Student: The target is shikimate kinase from Actinomycetes: MSESTAVLLIGITGSGKTHLAQALSARGVVRLSVDEEVHRLHGRYGVDYPEHEYFEREAPAVETVRAQLTELLRAGRSIVLDHGLWRRSDRDEWKKTVRAVGGRPLLVYLPASKESLLRRLAARNQRRDANALTVTPEALDDFFARFEPPTADEDAVSYNGDVEVIRSMVR
The starting design is a 74-residue minibinder: QKFSLFSLSGDLQTRYQLLLFDIYEYLKYGGEDSLADFIKKKSKKYDLDEKTLLEVYEKYKNPIDAFFKEFRNN

Structure prediction before any mutation:
């Protein structure tokens, strides 16, 4: 019996995490999304609840997704978690969850450049309303420096844009 | 008087944005510092008034702005 795989994604905004998760979903991997669970429970961000309540509402949604992940892995289904795993501690916690139910964690690193993040923020600033914060270049440098890229002992696979490579590693 | 991040510009804007990143990490990952010590440290780090920092913390301790949510998803 093949061991069920949980694909865990490491990357910042603009790295393509949701696109990769959707591409894997089109290839038979069950996609679980924390943001979609928050939407299912609470509606539209900033419309059906205030923006400042998002993380408060996210915490129970993360736990619901964790339960769904464990159920799917026990049932022999492979999954991709569409949720940012910014910190090493986040990645370790999810790996522990996956292993506890006999699944195999597969960490996939999606590198992103500061330039791609700047392009996304520039596009965001042009289409967002007047209440959106414009992130200064210095604050962006600091924020980028806070991301914890994977270390060698995490055994992460670097994503080069070819979803078939990642798919071949799943079950 | 209510504090608003949207009225800031220049160097002050940057310092408050870095403060928001620190508050997010303090709340999300848990800090070893008490809130009082956290505020004191960040007041010194950013050269910002402790009373104002506490107001920012209270206003934004549970919230997202569009920037942080965007960073969670592509």
């Amino acid at each position: 019996m093949s061991e069920s795989t949980a694909v865990l994604l490491i990357g910042i905004t603009g790295s393509g995490k949701t696109h990769l998760a959707q591409a894997l979903s089109a290839r038979g991997v069950v996609r679980l999304s924390v943001d979609e669970e928050v939407h299912r429970l609470h509606g539209r961000y900033g419309v059906d609840y205030p923006e400042h309540e998002y993380f408060e509402r996210e915490a129970p949604a993360v736990e619901t997704v964790r339960a769904q992940l464990t159920e799917l892995l026990r049932a022999g289904r492979s999954i991709v978690l569409d949720h940012g795993l910014w910190r090493r501690s986040d990645r370790d916690e999810w790996k522990k969850t996956v292993r506890a139910v006999g699944g195999r964690p597969l960490l996939v690193y999606l590198p992103a450049s500061k330039e791609s993040l700047l392009r996304r923020l520039a596009a965001r600033n042009q289409r967002r309303d007047a209440n959106a914060l414009t992130v200064t270049p210095e604050a962006l440098d600091d924020f980028f420096a806070r991301f914890e890229p994977p270390t060698a002992d995490e055994d992460a696979v670097s994503y080069n844009g070819d979803v078939e490579v990642i798919r071949s590693m799943v079950r | 008087q209510k504090f608003s991040l949207f009225s800031l510009s220049g160097d002050l804007q940057t310092r408050y944005q870095l403060l928001l990143f620190d508050i997010y990490e303090y709340l999300k990952y848990g800090g070893e510092d008490s809130l009082a010590d956290f505020i004191k440290k960040k007041s010194k780090k950013y050269d910002l008034d402790e009373k104002t920092l506490l107001e920012v913390y209270e206003k934004y301790k549970n919230p997202i702005d569009a920037f942080f949510k965007e960073f969670r998803n592509n």
How does it sit?

Tutor: Mainly on its first and third helices. In helix 1, the binder's Gln17 hydrogen-bonds to a target loop, while its Asp22 and Glu25 pair with target Arg146. Binder Phe21 and helix 3's Phe67, Phe68 and Phe71 gather around target Phe143. None of these binders has been made or assayed; structures and outcomes alike are computed.

Student: With that as the reference, take L18Q/E25I. Leu18 rests on target Ala139 and Asp142, and Glu25 forms salt bridges with target Arg87 and Arg146. Is this expected to enhance or reduce affinity?

Tutor: Expected to reduce it, with no reliable pose. Losing nonpolar packing or charge pairing could each be responsible.

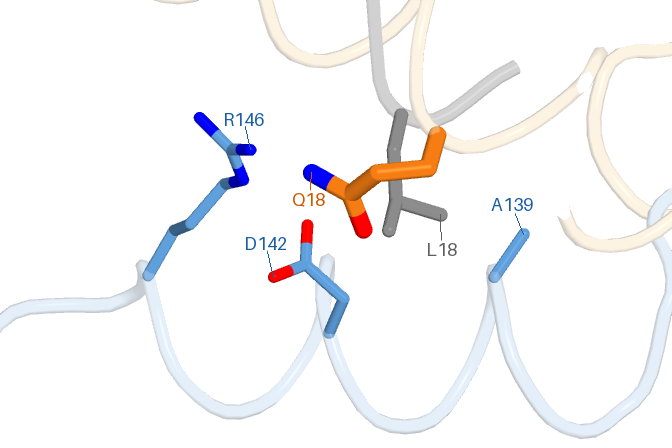
L18Q overlaid on the reference pose, with the old side chain gray, the new one orange, and target Ala139, Asp142 and Arg146 blue. Dashes in these pictures mark polar contacts in a single prediction; the text follows the consensus of the predictions, so the two can differ.

Student: Gln17 bonds to the backbone of target Thr134 and Thr136. Arg72, in helix 3, pairs with target Glu58 and contacts its Phe55 and His83. Does Q17V/R72E retain, exceed or fall short of the reference's binding?

Tutor: It is predicted to fall short, and its placement is uncertain. Valine's side chain cannot hydrogen-bond, and glutamate may repel target Glu58.

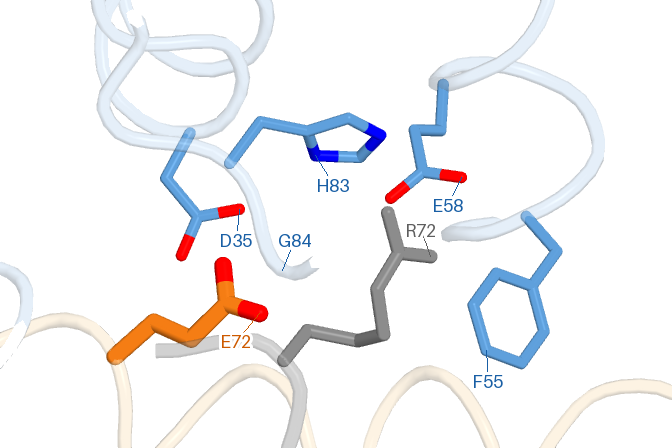
R72E overlaid on the reference pose, near target Phe55, Glu58 and His83.

Student: L18N/P63T changes Leu18 again, plus a helix 3 proline that only grazes target Glu51 and His52. Is that bad news?

Tutor: Yes, predicted binding suffers, and no clear pose emerges. Both polar replacements for Leu18 accompany a loss, suggesting its nonpolar surface matters, though neither comes alone.

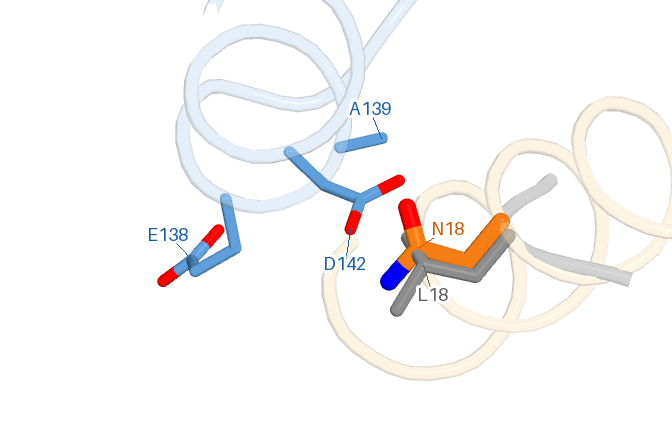
L18N overlaid on the reference pose, near target Glu138, Ala139 and Asp142.

Student: F67Y/R72F removes Arg72's salt bridge and alters a ring lying against target Leu121, Val135 and Phe143. Should it be avoided?

Tutor: As a pair, yes: modelled binding drops, leaving no dependable pose. A hydroxyl may sit poorly in that nonpolar patch, or phenylalanine may fail to replace arginine's polar contacts.

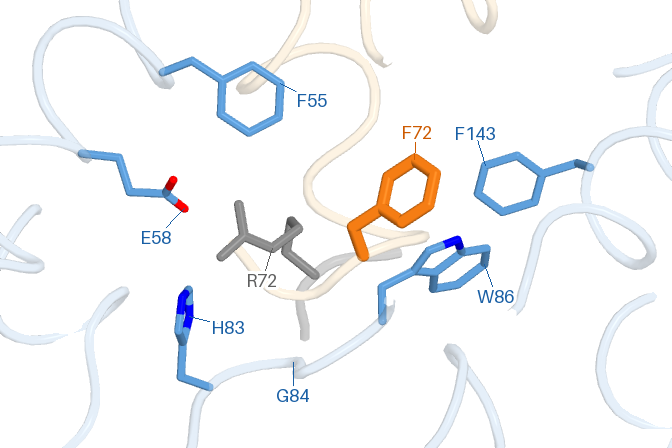
R72F overlaid on the reference pose, near target Glu58, Trp86 and Phe143.

Student: Q17E/E25L replaces the loop-binding glutamine and the arginine-paired glutamate. Which way should affinity move?

Tutor: Downward, by prediction, with the pose unresolved. Charged glutamate lacks glutamine's hydrogen-bond donor, and leucine cannot form salt bridges. Either could explain it.

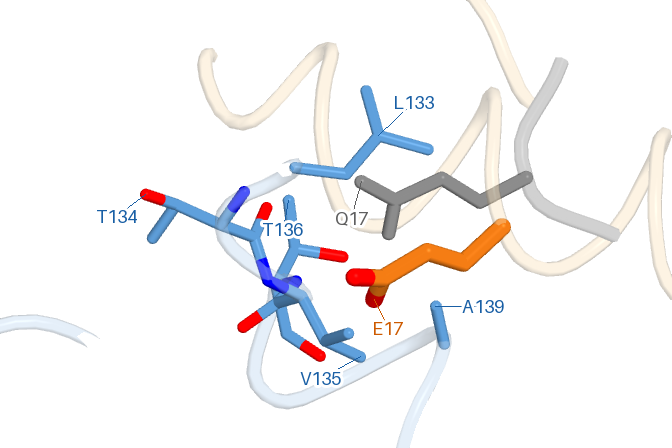
Q17E overlaid on the reference pose, near target Thr134, Thr136 and Ala139.

Student: Phe21 lies against target Ala139, Phe143 and Arg146, and binder Phe67 shares that Phe143 contact. How does F21V/F67Q compare with the reference?

Tutor: Its computed binding falls short, without a trustworthy pose. Shrinking one side chain and making the other polar probably thins the hydrophobic cluster.

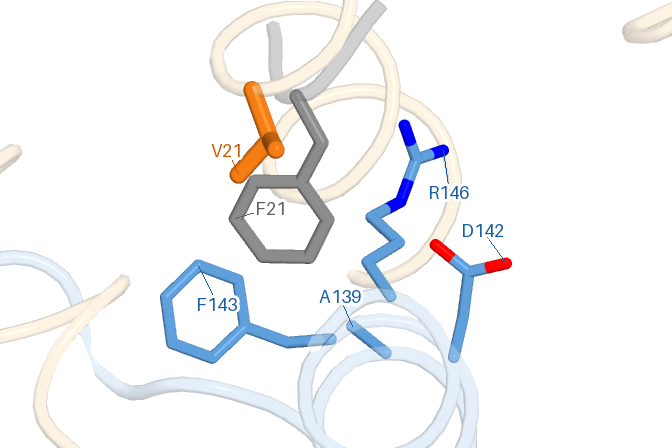
F21V overlaid on the reference pose, near target Ala139, Phe143 and Arg146.

Student: Is F21W alone, at that same contact, bad news?

Tutor: Yes, binding is predicted to suffer, and the new contacts are uncertain. Tryptophan is also aromatic, so the likely problem is fitting its larger ring.

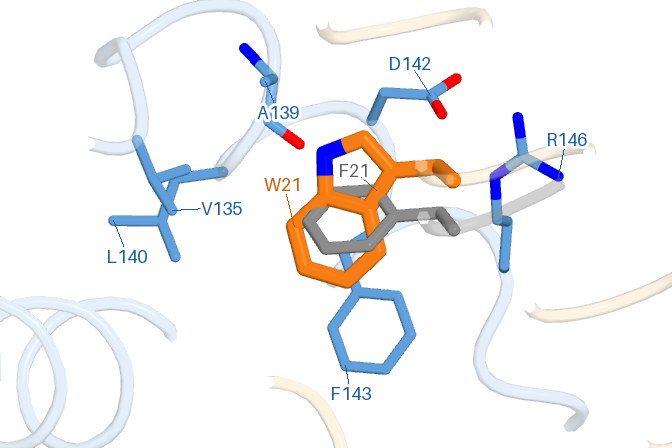
F21W with target Ala139, Phe143 and Arg146.

Student: Q17L/I64S changes the glutamine at the target loop and a helix 3 isoleucine with no consistent target contact. Is it one to avoid?

Tutor: Yes, predicted binding drops and no pose is convincing. Valine, glutamate and leucine all lack Gln17's amide, which hints that it matters. But each comes with another mutation, and serine here might destabilize the binder's helix.

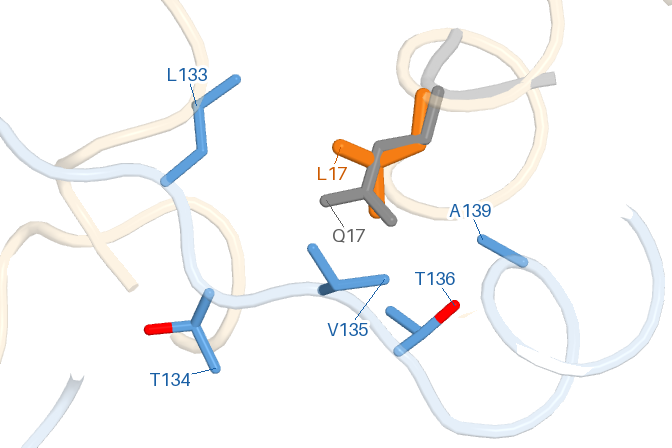
Q17L overlaid on the reference pose, near target Leu133, Thr134 and Thr136.

Student: Lys28, in helix 1, only brushes target Glu58. Is K28R expected to enhance or reduce affinity?

Tutor: Expected to enhance it greatly, and this becomes the reference. Arg28 forms a salt bridge with target Glu58 and lies against its Phe55. Arginine's reach and flat charged group plausibly help secure both. Contacts shift elsewhere too, with binder Gln17 gaining target Leu133.

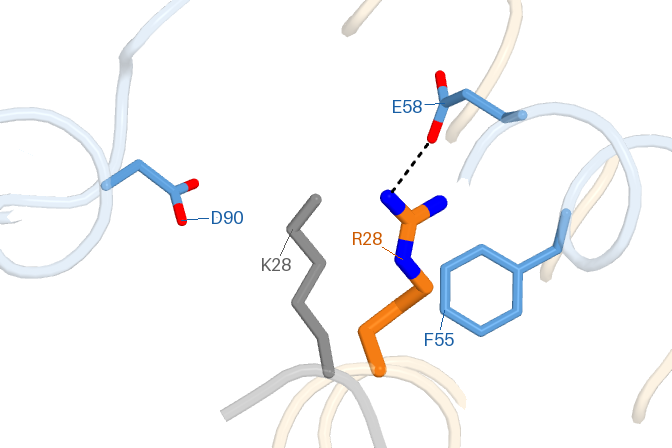
K28R with target Phe55, Glu58 and Asp90.

Student: In helix 3, Asp65 now touches target Phe55, and Phe67 meets target Leu121, Arg124, Leu133 and Phe143. Does D65F/F67M retain, exceed or fall short of this reference's binding?

Tutor: It exceeds it in the prediction, so both mutations carry forward. Phe65 rests on target His52, and Met67 on target Arg124, Val135 and Phe143. Binder Tyr60 and Lys61 also gain target Leu133 and His52, respectively. The new ring may add packing, while methionine is flexible and lacks the polar groups of the earlier tyrosine and glutamine. Neither mutation can take the credit alone.

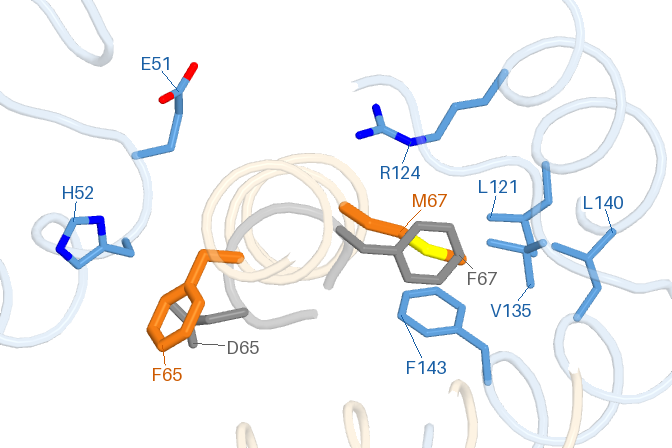
D65F/F67M with target His52, Arg124, Val135 and Phe143.

Student: Next is F6S/R72Y. Phe6, in a binder loop, touches target Leu133 and Thr134. Arg72 pairs with target Glu58 and now leans on its Trp86. Bad news?

Tutor: No, good news: predicted binding rises, making this the reference. Ser6 has no lasting contact, but Tyr72 nestles among target Ile12, Trp86, Phe143 and Phe147 and hydrogen-bonds to that Phe143's backbone. Binder Tyr29 and Asn73 gain hydrogen bonds to target Trp86.

Tyrosine offers a hydroxyl that the earlier phenylalanine lacks, and binder Arg28 may now make the old salt bridge dispensable. That remains inference, since both the background and the accompanying mutation differ.

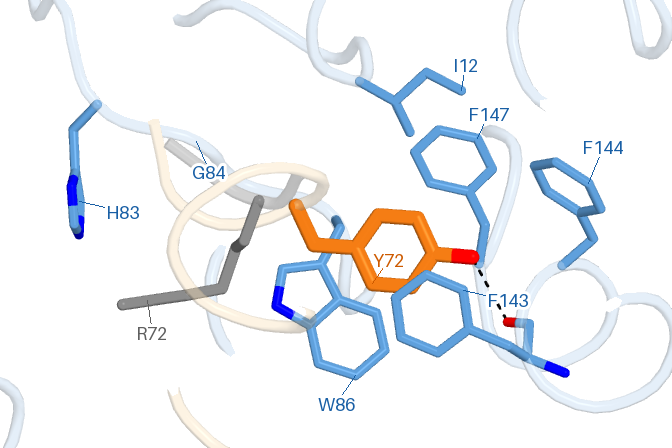
R72Y with target Ile12, Trp86, Phe143 and Phe147.

Student: Tyr60, in helix 3, rests on target Leu133. Should Y60T be avoided?

Tutor: Yes, computed binding drops sharply. Thr60 still touches that leucine, so the local contact doesn't explain it. Elsewhere, binder Tyr29 loses target Trp86 and binder Asn62 loses its bond to target Glu51's backbone, although binder Asn73 gains one to target Glu58. Perhaps the large ring helps position the helices.

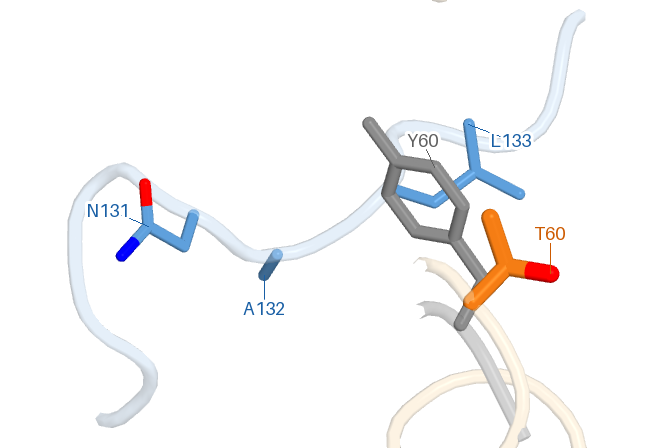
Y60T with target Asn131, Ala132 and Leu133.

Student: Tyr24 in helix 1 and Asn73 in helix 3 both touch target Phe55, and Asn73 bonds to target Trp86. Would Y24F/N73D enhance or reduce affinity?

Tutor: It is expected to do neither, so the reference stands. Phe24 keeps the contact, suggesting the hydroxyl is dispensable. Asp73 stays on target Phe55 and trades the Trp86 bond for a backbone bond with target Gly84, but sits near the target's negative Glu58. Those effects may cancel.

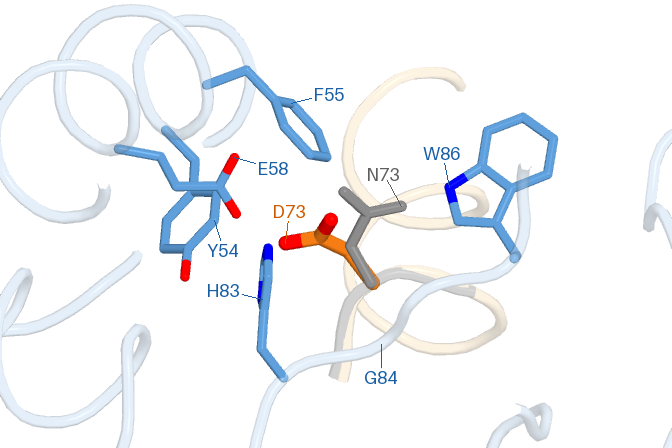
N73D with target Phe55, Glu58, Gly84 and Trp86.

Student: Arg28 holds target Phe55 and Glu58, while Asn62 in helix 3 touches and hydrogen-bonds to target Glu51 and His52. How does R28K/N62D measure up?

Tutor: It roughly retains the predicted binding, and the reference stays. Asp62 keeps most contacts, losing the bond to target Glu51's backbone. Lys28 now makes the same contacts as arginine. Arginine's earlier advantage may therefore depend on the surrounding interface, or Asp62 may compensate.

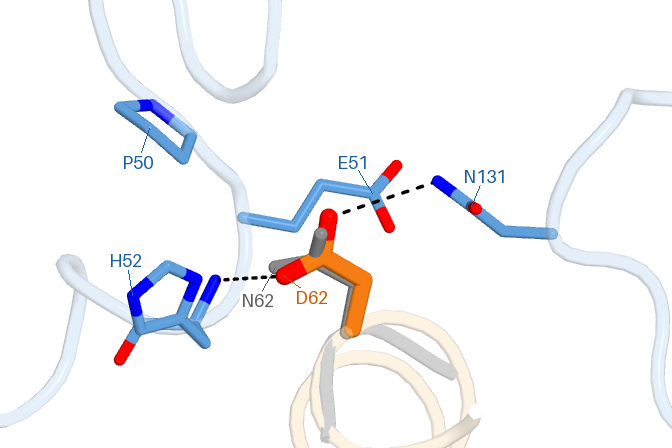
N62D with target Pro50, Glu51 and His52.

Student: Pro63 now touches target Leu133, and its backbone bonds to target Arg124. Is P63A bad news?

Tutor: No, the prediction is neutral, and it isn't carried forward. Ala63 only skims target Arg124, Asn131 and Leu133. Proline's contacts may matter little, or alanine's preference for helices may offset their loss.

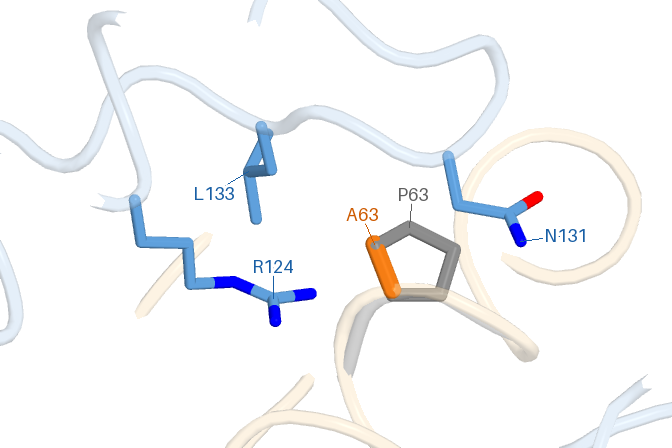
P63A with target Arg124, Asn131 and Leu133.

Student: Which design ranks best overall?

Tutor: F6S/K28R/D65F/F67M/R72Y, predicted to bind far better than the start, with a confidently modelled interface: QKFSLSSLSGDLQTRYQLLLFDIYEYLRYGGEDSLADFIKKKSKKYDLDEKTLLEVYEKYKNPIFAMFKEFYNN

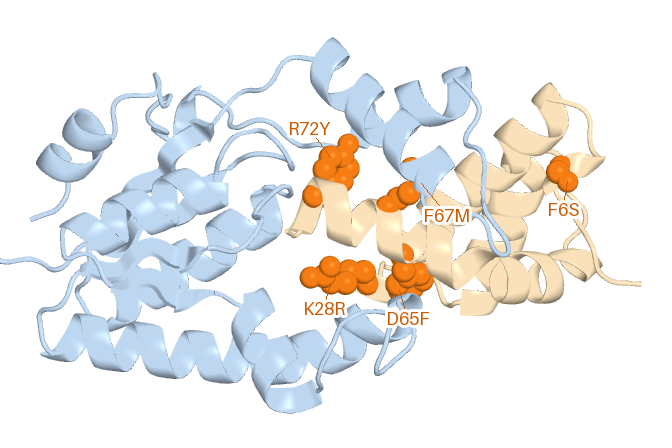
The final complex, with the target pale blue, the binder pale orange, and side chains that differ from the start as orange spheres.

Student: So what does this target want from a binder?

Tutor: The predictions favor hydrophobic packing around target Phe143, supplied by binder Phe21, Met67, Phe68, Phe71 and Tyr72, the last adding a hydrogen bond. Along helix 1, they favor an amide at 17 for the target loop, a nonpolar residue at 18, acids at 22 and 25 facing target arginines, and a positive side chain at 28 that reaches target Glu58. Helix 3 does well with rings at 60 and 65, against target Leu133 and His52.

Single mutations give the clearest guidance: prefer arginine at binder position 28, though lysine can serve in some settings, and avoid tryptophan at 21 and threonine at 60. Binder positions 24, 62, 63 and 73 appear to tolerate modest changes. More tentatively, the paired mutations argue against losing the amide at 17 or the acid at 25, putting polar groups at 18 or 67, or placing an acid at 72.